Client: The site on this target poses a chemical problem: a greasy patch on two strands and nearby loops, ringed by arginines, with a lone glutamate at its edge. A binder has to bury oily surface without stranding all that positive charge. The target is a DUF192 domain-containing protein from Terriglobia, possibly one domain of a longer chain: MRNASRGTLLAEAATVADTSAKRRTGLLKHETLQPGDGLWIVPCEAVHTFGMKFEIDVLYLNKSRKILKIRERMAKRRISACLRAHSVLELPAGMAEATSSQVGDLLEFEKLPS
The starting design is a four-helix minibinder of 71 residues: DDDDDFESSEDYRINRRLFRELDELVEQGKYEDVVRRFRRASRKNRNLLKSLQNVVKAVVEENLGEDFFLR

This is the structural model for those sequences.
């Protein structure tokens, strides 16, 4: 997942949660999230950090993958939502700042090797 | 419906208000109140977002136990 508006890389290998089981699991099985990692949840308008062991950055995206809202360094044991969102990208805390990502920026999903 | 402004729809307003109230209750650690508020909204409105239901379920499971939500 790249920020096309800024020319920066958000995640080298984003995991895709596009089934009910994957969306429920999310990051709960992870002890940490390393730079270059990410989770793209689709469809999704709201997320939580209950049961998680680390903070994350949350980017809410519309159908065109435009950033609608950014929740930086989302604390553990919290909820967050953007009801207009189509999907959510969860990243290591600080990645939104490191990539200069802002509301209105366009993201693009890099084609994975087949 | 000739007004496609999602932010002005009644369903959007209901879900937004519900989320804001749930968020405040979570901030205060009032997890039983999260369940009561969600159940009240669920009885009155059948168009609540699935992702909000999933979030409430996770809060309940982590803080109150899985059986509490199913009651």
């Amino acid at each position: 997942m790249r920020n096309a508006s800024r020319g920066t890389l958000l995640a080298e290998a984003a995991t895709v949660a596009d089934t009910s089981a994957k969306r429920r699991t999310g990051l709960l099985k992870h002890e940490t999230l390393q730079p270059g990692d990410g989770l793209w949840i689709v469809p999704c308008e709201a997320v939580h950090t209950f049961g998680m062991k680390f903070e994350i950055d949350v980017l809410y995206l519309n159908k065109s993958r435009k950033i609608l809202k950014i929740r930086e360094r989302m604390a553990k044991r919290r909820i967050s939502a953007c009801l207009r969102a189509h999907s959510v990208l969860e990243l290591p805390a600080g990645m939104a700042e490191a990539t200069s990502s802002q509301v209105g920026d366009l993201l693009e999903f890099e084609k994975l090797p087949s | 419906d000739d007004d496609d402004d999602f932010e002005s729809s009644e369903d959007y307003r209901i879900n937004r208000r519900l989320f804001r109230e749930l968020d405040e209750l979570v901030e205060q650690g009032k997890y039983e109140d999260v369940v009561r508020r969600f159940r009240r909204a669920s009885r009155k409105n059948r168009n609540l977002l699935k992702s909000l239901q999933n979030v409430v379920k996770a809060v309940v499971e982590e803080n109150l136990g899985e059986d509490f939500f199913l009651r």
How does it meet the site?

Consultant: In the model, Phe19, Val26 and Val55 of the binder cover the strands, where the target shows Ala46, Val47, His48, Ile79, Ser80 and Ala81. Val26, Tyr31 and Val59 pack on the target's Phe50, while Phe6, Tyr12 and Leu49 reach its Leu83. Glu27 pairs with the target's Arg78. The structures are computed, and so are the binding effects: plausible, but predictions, not measurements.

Client: Take R16N+V59P first. Position 16 is in helix 2 and position 59 in helix 4. What happens?

Consultant: Computed binding goes down sharply, so the running best stays as it is. Val59 packs on the target's Phe50, and Arg16 has only slight contact with its Leu83. The variant has no reliable predicted placement, so its new contacts can't be read. Proline fits poorly inside a helix, which may be the trouble, though the pair doesn't isolate it.

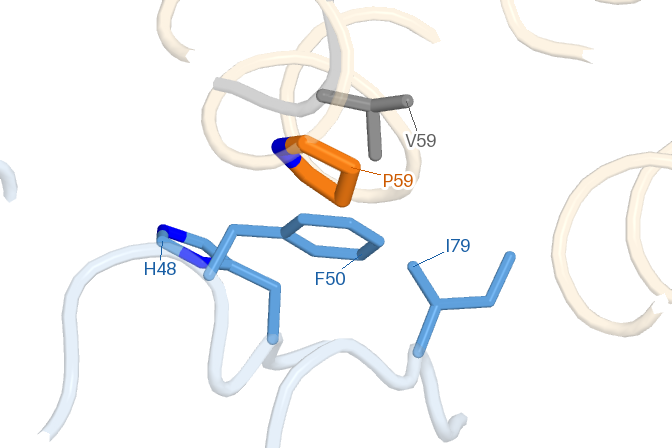
V59P laid onto the earlier design's pose, with the old side chain gray, the new one orange, and the target's His48, Phe50 and Ile79 blue. Throughout, dashed lines are the polar contacts of just the one model drawn; a bond that most other predictions lack is treated as absent in the text.

Client: Next is F6Y+K50A, with Phe6 in helix 1 and Lys50 in helix 4.

Consultant: This design is predicted to be neutral, and it isn't carried forward. Phe6 packs on the target's Leu83; Tyr6 packs on Arg84 instead. Position 50 has no steady contact before or after. Glu27 also stops packing on the target's Arg78. Tyrosine keeps the aromatic ring, which may be why so little changes.

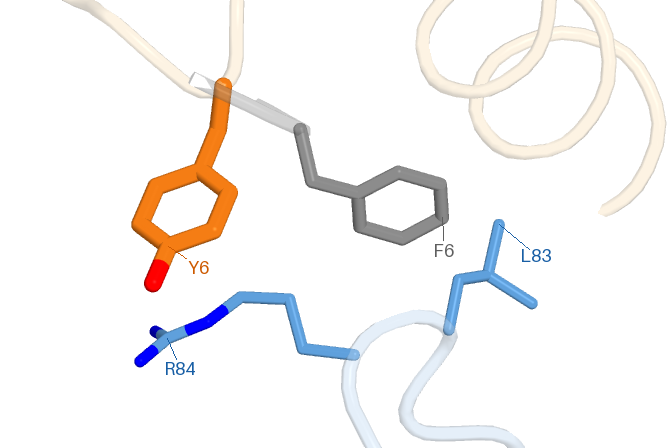
F6Y beside the target's Leu83 and Arg84.

Client: And D5Q+Y12M+F19V+K57Y? That touches helix 1, two places in helix 2, and helix 4.

Consultant: It is inferior by the score, and the running best stands. Phe19 lies across the target's Ile79, Ser80 and Ala81; Val19 reaches only Ala81 and Leu83. Met12 keeps Arg84 but loses Leu83. Positions 5 and 57 make no steady contact either way. Asp23 gains salt bridges to the target's Arg71 and Arg78, yet Glu7, Leu49 and Ser51 each lose packing. The smaller side chain at 19 probably covers less of the strand, but four mutations share the result.

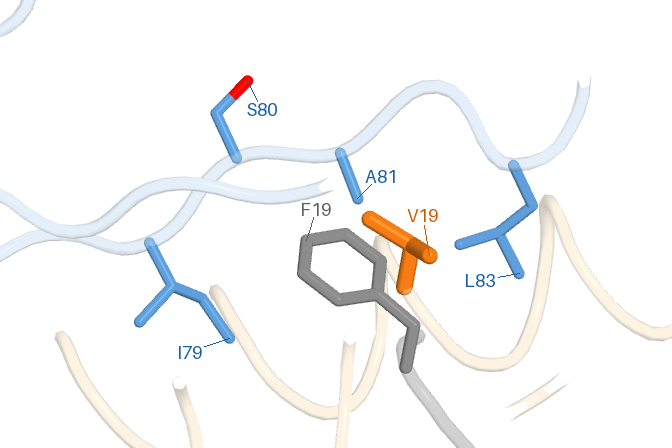
F19V against the target's Ile79, Ser80, Ala81 and Leu83.

Client: What about F6Y+V59A, which puts a smaller side chain at 59?

Consultant: Predicted affinity is about the same, so neither mutation is kept. Ala59 still packs on the target's Phe50, as Val59 does. Tyr6 loses steady contact with the target, Tyr31 loses its hydrogen bond to Arg77, and Asn63 no longer packs on Phe50. Alanine is small but still nonpolar, which may be enough beside that ring.

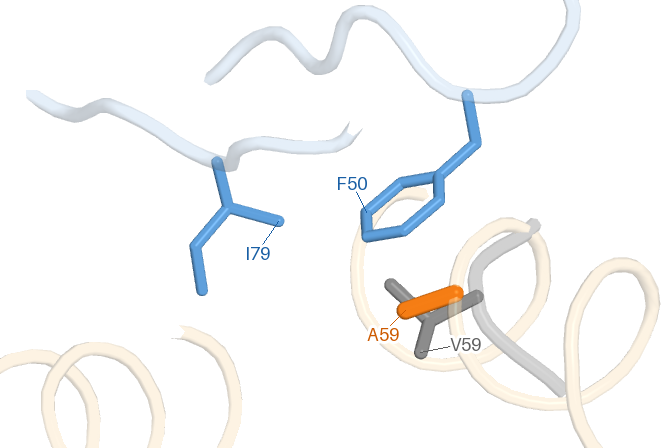
V59A near the target's Phe50 and Ile79.

Client: Now N15Y+F19V+V26I in helix 2, plus Y31Q in helix 3.

Consultant: This one underperforms in silico by a wide margin, and the running best is unchanged. Phe19 and Val26 pack on the strand residues, Val26 also on the target's Phe50. Tyr31 packs on Phe50 and hydrogen-bonds to Arg77, while Asn15 has only a slight contact with Leu83. No trustworthy pose comes back for the variant. Glutamine has no aromatic ring to set against Phe50, a possible cost, but the four can't be separated.

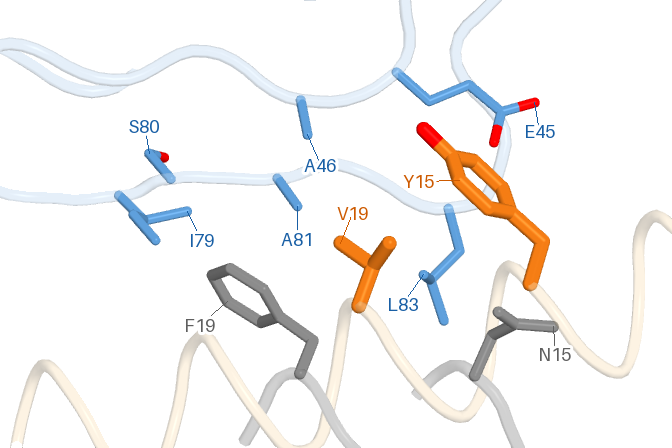
F19V and N15Y with the target's Glu45, Ala46, Ile79, Ser80, Ala81 and Leu83.

Client: V26Q+A58V changes helix 2 and helix 4 together. How does it do?

Consultant: The pair is predicted to be strongly deleterious, and it is dropped. Val26 sits on the target's Phe50 and Ile79, and Ala58 on its His48. The model can't place the variant with confidence. A polar amide at 26 is a poor match for two greasy neighbors, which may contribute; the effect of A58V can't be told apart.

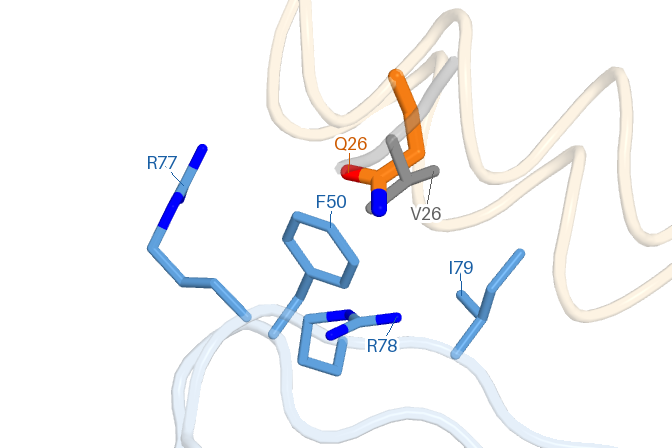
V26Q near the target's Phe50, Arg77, Arg78 and Ile79.

Client: Then Y12F+F19Y+D23A in helix 2, with A58Q in helix 4.

Consultant: Predicted affinity is much lower, and the running best holds. Tyr12 packs on the target's Leu83 and Arg84, Phe19 on Ile79, Ser80 and Ala81, Asp23 on Ile79, and Ala58 on His48. What replaces those contacts is unknown, because the predicted pose is unreliable. D23A does remove a negative charge from an arginine-rich neighborhood, a plausible loss, but nothing here isolates it.

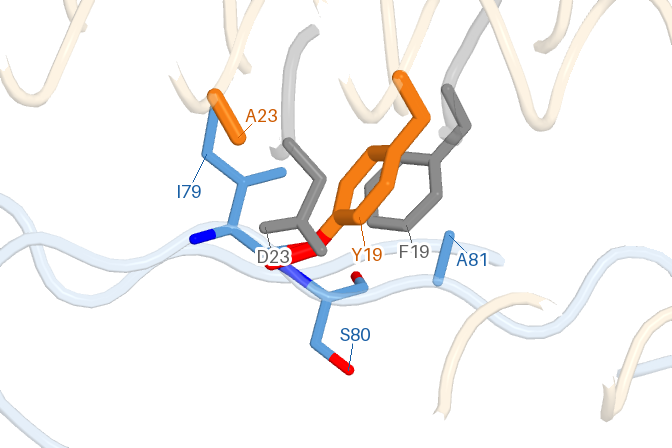
F19Y and D23A beside the target's Ile79, Ser80 and Ala81.

Client: D23W+E27Y swaps two acids in helix 2 for aromatics. Does the extra surface pay?

Consultant: No, computed binding goes down by a large amount, and both acids stay. Asp23 packs on the target's Ile79, while Glu27 packs on Arg78 and forms a salt bridge with it. The variant gives no dependable pose. Neither tryptophan nor tyrosine can replace the negative charge facing Arg78, which is the likeliest chemical reason.

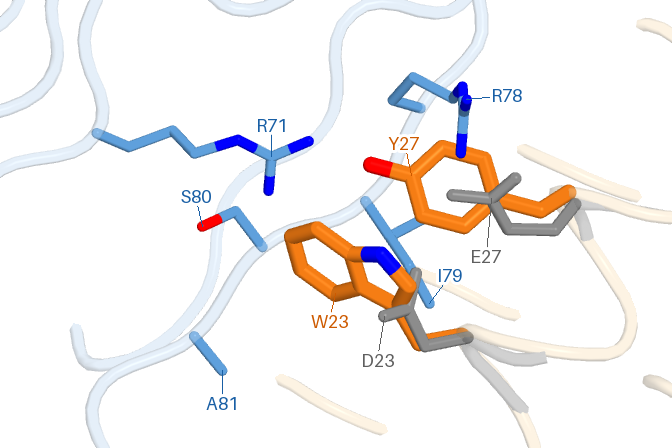
D23W and E27Y laid onto the earlier design's pose, near the target's Arg71, Arg78, Ile79, Ser80 and Ala81.

Client: Consider N15K in helix 2 with L52F+K57R+E62A in helix 4.

Consultant: This design is superior by the score and becomes the running best, so all four mutations carry forward. Asn15 has a slight contact with the target's Leu83; Lys15 packs there and forms a salt bridge with Glu45. Leu52 only grazes Ala46, whereas Phe52 packs on Ala46 and Leu83. Ala62 still packs on Phe50, as Glu62 does. Arg57 now packs on Arg24, a like-charge contact that is no obvious help. Leu49 and Ser51 each lose a packing contact. Pairing Lys15 with the target's glutamate is a sensible source of gain, but the four arrive together.

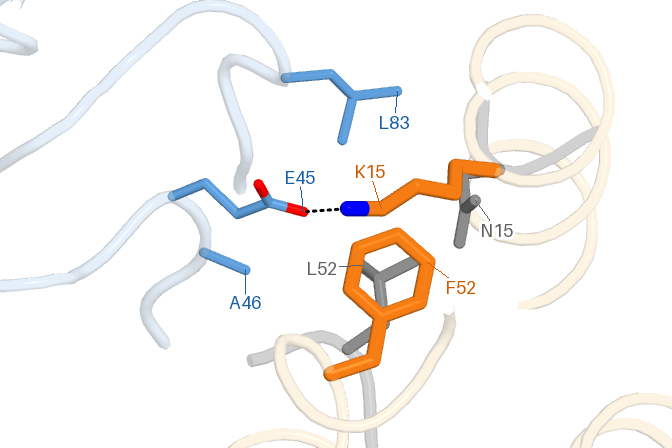
L52F and N15K with the target's Glu45, Ala46 and Leu83.

Client: From that new running best, R16P+V59I. What do the predictions say?

Consultant: The pair is predicted to be heavily deleterious, and the running best stays. Val59 packs on the target's Phe50, and Arg16 barely meets Leu83. Again there is no confident placement to compare. Isoleucine is as greasy as valine, so proline within helix 2 is the more suspect change, though that remains an inference.

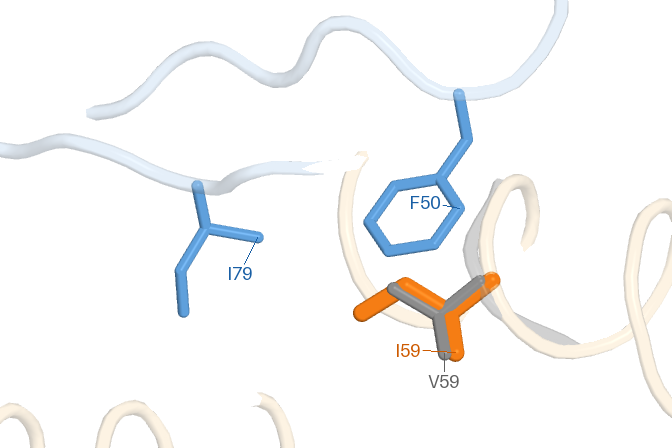
V59I near the target's Phe50 and Ile79.

Client: D23W+N54W puts a tryptophan in helix 2 and another in helix 4.

Consultant: It underperforms in silico, and neither is kept. Asp23 packs on the target's Ile79 and bridges to Arg78; Trp23 keeps the packing but loses the bridge. Asn54 lightly touches Arg23, Arg24 and His48, and Trp54 has equally light contact with Arg23, Cys44 and Ala46. Val55 loses His48 and Arg57 loses Arg24. The missing charge pair at 23 is a likely part of the cost.

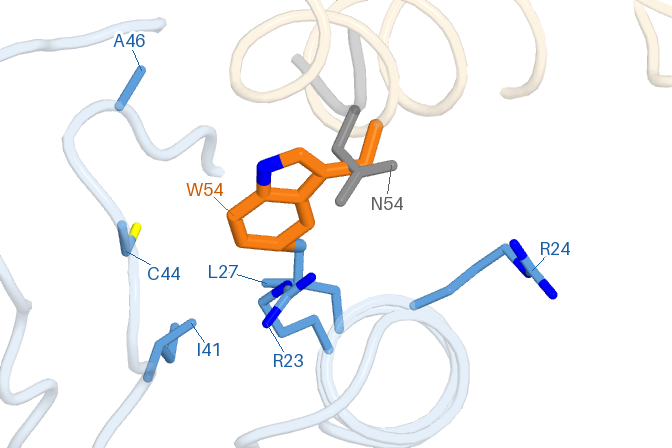
N54W among the target's Arg23, Arg24, Leu27, Ile41, Cys44 and Ala46.

Client: And Y12E+K15R, both in helix 2?

Consultant: Predicted affinity is lower, so the running best is unchanged. Tyr12 packs on the target's Leu83, and Glu12 has no steady contact at all. Arg15 keeps what Lys15 has: the salt bridge to Glu45 and the packing on Leu83. Putting a charged side chain where an aromatic one covers a leucine probably accounts for much of the drop.

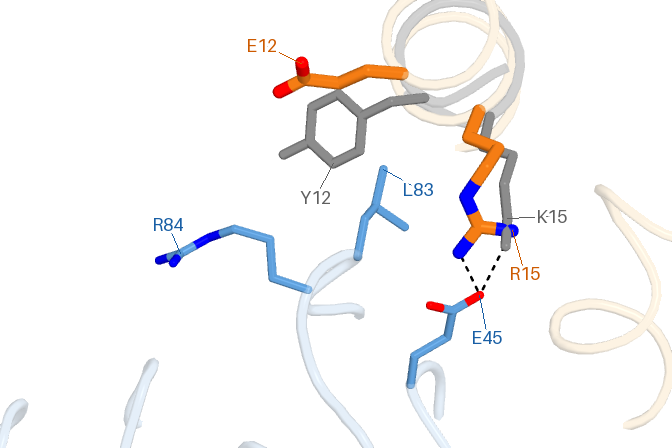
K15R and Y12E near the target's Glu45, Leu83 and Arg84.

Client: F6Y comes up again, now with V60S in helix 4.

Consultant: This time the design outperforms the running best in silico and replaces it, carrying both mutations forward. Phe6 has no steady contact in the current pose, and Tyr6 only grazes the target's Leu83. Position 60 touches nothing before or after, and Asn63 loses its hydrogen bond to Arg77. The contacts don't explain the gain. F6Y is neutral in two earlier pairs, so it can't be given the credit alone.

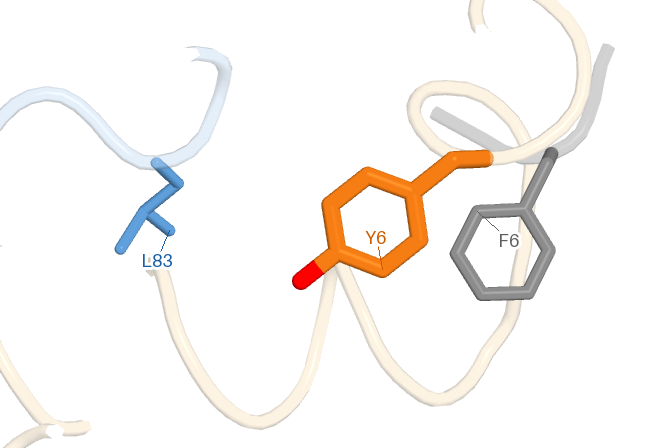
F6Y beside the target's Leu83.

Client: What of K15L in helix 2 with F52V+N54D+V55P in helix 4?

Consultant: Computed binding goes down steeply, and all four are discarded. Lys15 bridges to the target's Glu45 and packs on Leu83; Phe52 packs on Ala46 and Leu83; Val55 covers Ala46, Val47, His48 and Ile79. Asn54 makes only light contacts. The variant's pose is too uncertain to read. Proline at 55 may disturb the helix at a central contact, but K15L also gives up a charge pair.

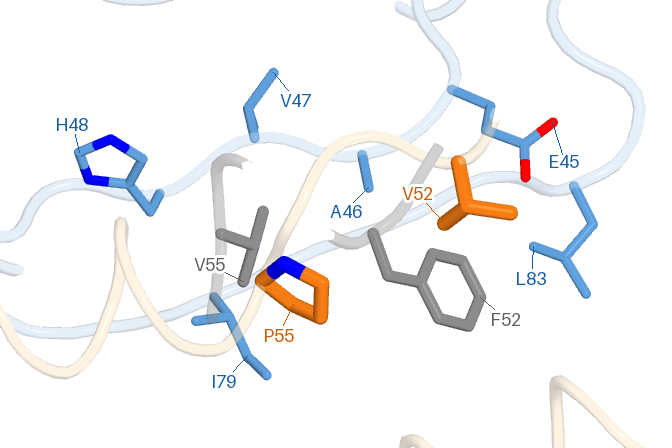
V55P and F52V laid onto the earlier design's pose, with the target's Glu45, Ala46, Val47, His48, Ile79 and Leu83.

Client: F19H+F52Y+N54S+A58I changes one position in helix 2 and three in helix 4.

Consultant: It is far inferior by the score, and the running best stays put. Phe19 packs on the target's Ile79, Ser80 and Ala81, Phe52 on Ala46 and Leu83, and Ala58 on His48, with Asn54 contributing little. No confident pose shows what follows. Histidine is more polar than phenylalanine and so suits the greasy strand less well, one possible cause among four mutations.

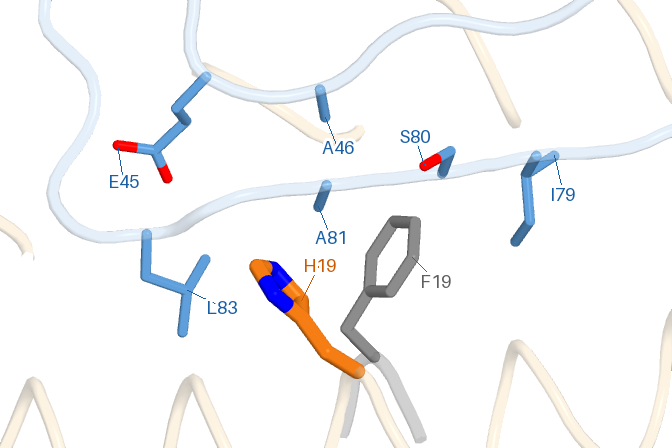
F19H laid onto the earlier design's pose, near the target's Glu45, Ala46, Ile79, Ser80, Ala81 and Leu83.

Client: How about E7W in helix 1 with R16N+F19Y+L22A in helix 2?

Consultant: The predictions call it strongly deleterious, and nothing is kept. Here the pose is readable, and it shifts. Glu7 packs on and bridges to the target's Arg84; Trp7 has no steady contact. Tyr19 trades Ile79 and Ser80 for Glu45, Ala46 and Leu83, keeps Ala81, and adds a hydrogen bond to Glu45. Asp23 gains one to the backbone of Ile79. Positions 16 and 22 keep their slight contacts, but Phe52 loses Ala46 and Leu83, and Val55 loses Ala46. New polar bonds apparently don't repay the lost packing and charge pair.

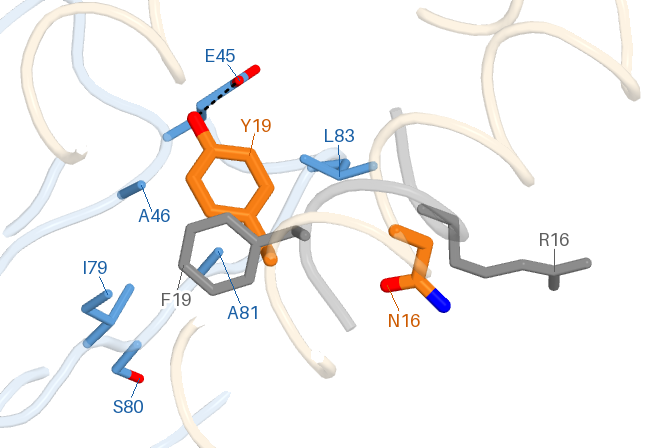
F19Y and R16N with the target's Glu45, Ala46, Ile79, Ser80, Ala81 and Leu83.

Client: D1N+Q53I pairs the loop at the start of the chain with helix 4. Is anything gained?

Consultant: Yes, predicted affinity is higher, and this becomes the running best with both mutations carried forward. Neither position has steady contact with the target, before or after. Asn63 regains its hydrogen bond to Arg77, but that doesn't show how the two mutations act. The cause stays open.

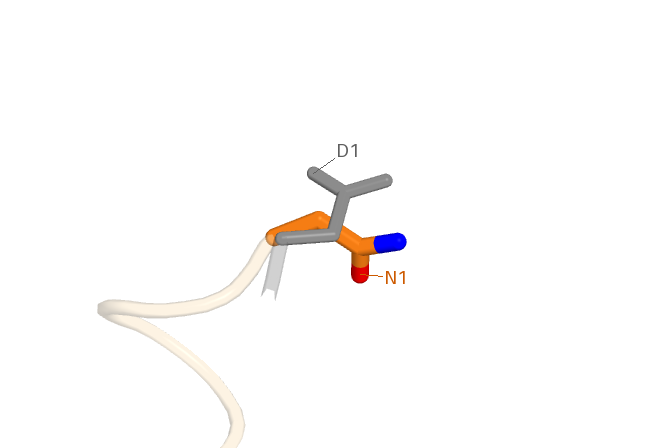
D1N at the start of the binder chain, with no target residue close enough to be drawn.

Client: L22Q+V26F, both in helix 2?

Consultant: Predicted affinity falls a long way, and the running best remains. Val26 packs on the target's Phe50 and Ile79, while Leu22 only brushes Ile79. The variant has no settled pose. Phenylalanine is as greasy as valine but much larger, so there may be no room for it; L22Q adds polarity nearby and could share the blame.

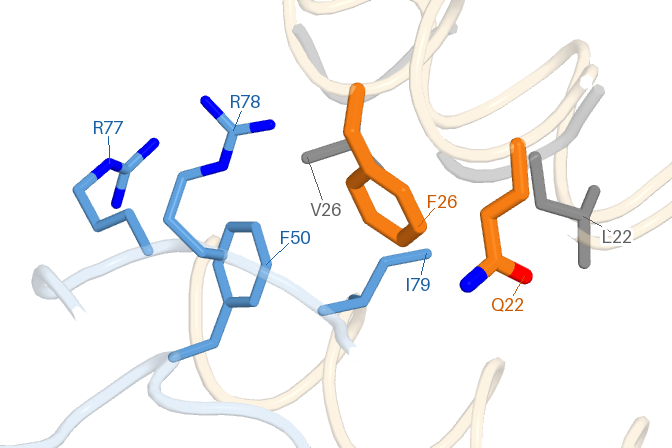
V26F and L22Q laid onto the earlier design's pose, near the target's Phe50, Arg77, Arg78 and Ile79.

Client: And E7K+A62R, which adds positive charge in helices 1 and 4?

Consultant: It is predicted to be neutral, so it isn't adopted. Glu7 packs on the target's Arg84 and forms a salt bridge with it; Lys7 still packs there, but as a like charge. Arg62 keeps the target's Phe50 and adds Gly51, and Asn63 now packs on Phe50 too. The added packing may offset the lost charge pair.

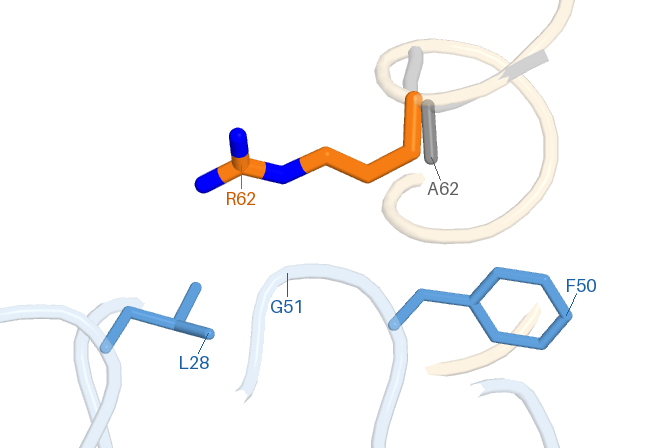
A62R near the target's Leu28, Phe50 and Gly51.

Client: Where does that leave the design?

Consultant: The overall best is the design carrying D1N, F6Y, N15K, L52F, Q53I, K57R, V60S and E62A. It is predicted to be far better than the start, with a confident modelled interface: NDDDDYESSEDYRIKRRLFRELDELVEQGKYEDVVRRFRRASRKNRNLLKSFINVVRAVSEANLGEDFFLR

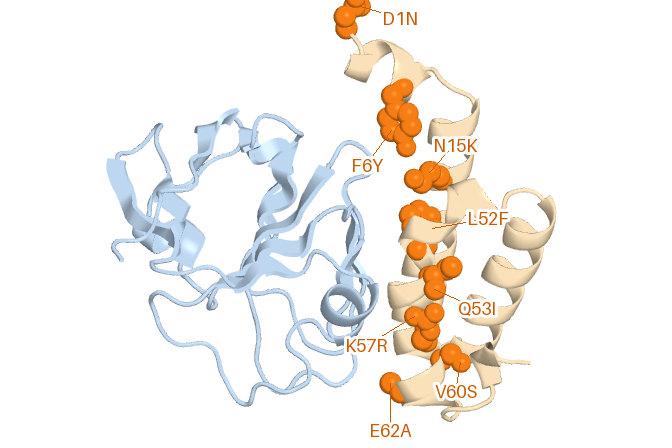
The whole final complex, with the target pale blue, the binder pale orange, and the side chains that differ from the start shown as orange spheres.

Client: So what does this target want from a binder?

Consultant: The predictions favor a greasy center with charges matched around it. Phe19, Val26 and Val55 carry the strand contacts. Every design that changes one of them scores lower, though always alongside other mutations, so keep phenylalanine at 19 and valine at 26 and 55. An aromatic at 12 suits the target's Leu83, and Phe52 adds cover there and on Ala46. Tyr31 serves both Phe50 and Arg77. Small nonpolar side chains are enough at 59 and 62, and alanine is the safe choice at 58.

Around the rim, keep acids facing the arginines: Glu27 and Asp23 near Arg78, and Glu7 at Arg84, although E7K is tolerated in its one pairing with A62R. At 15, a positive side chain answers the target's Glu45.

Avoid proline within the helices, polar replacements on the greasy center, and aromatics in place of Asp23 or Glu27. Hold the gains at positions 1, 6, 53 and 60 more loosely, since the contacts don't explain them.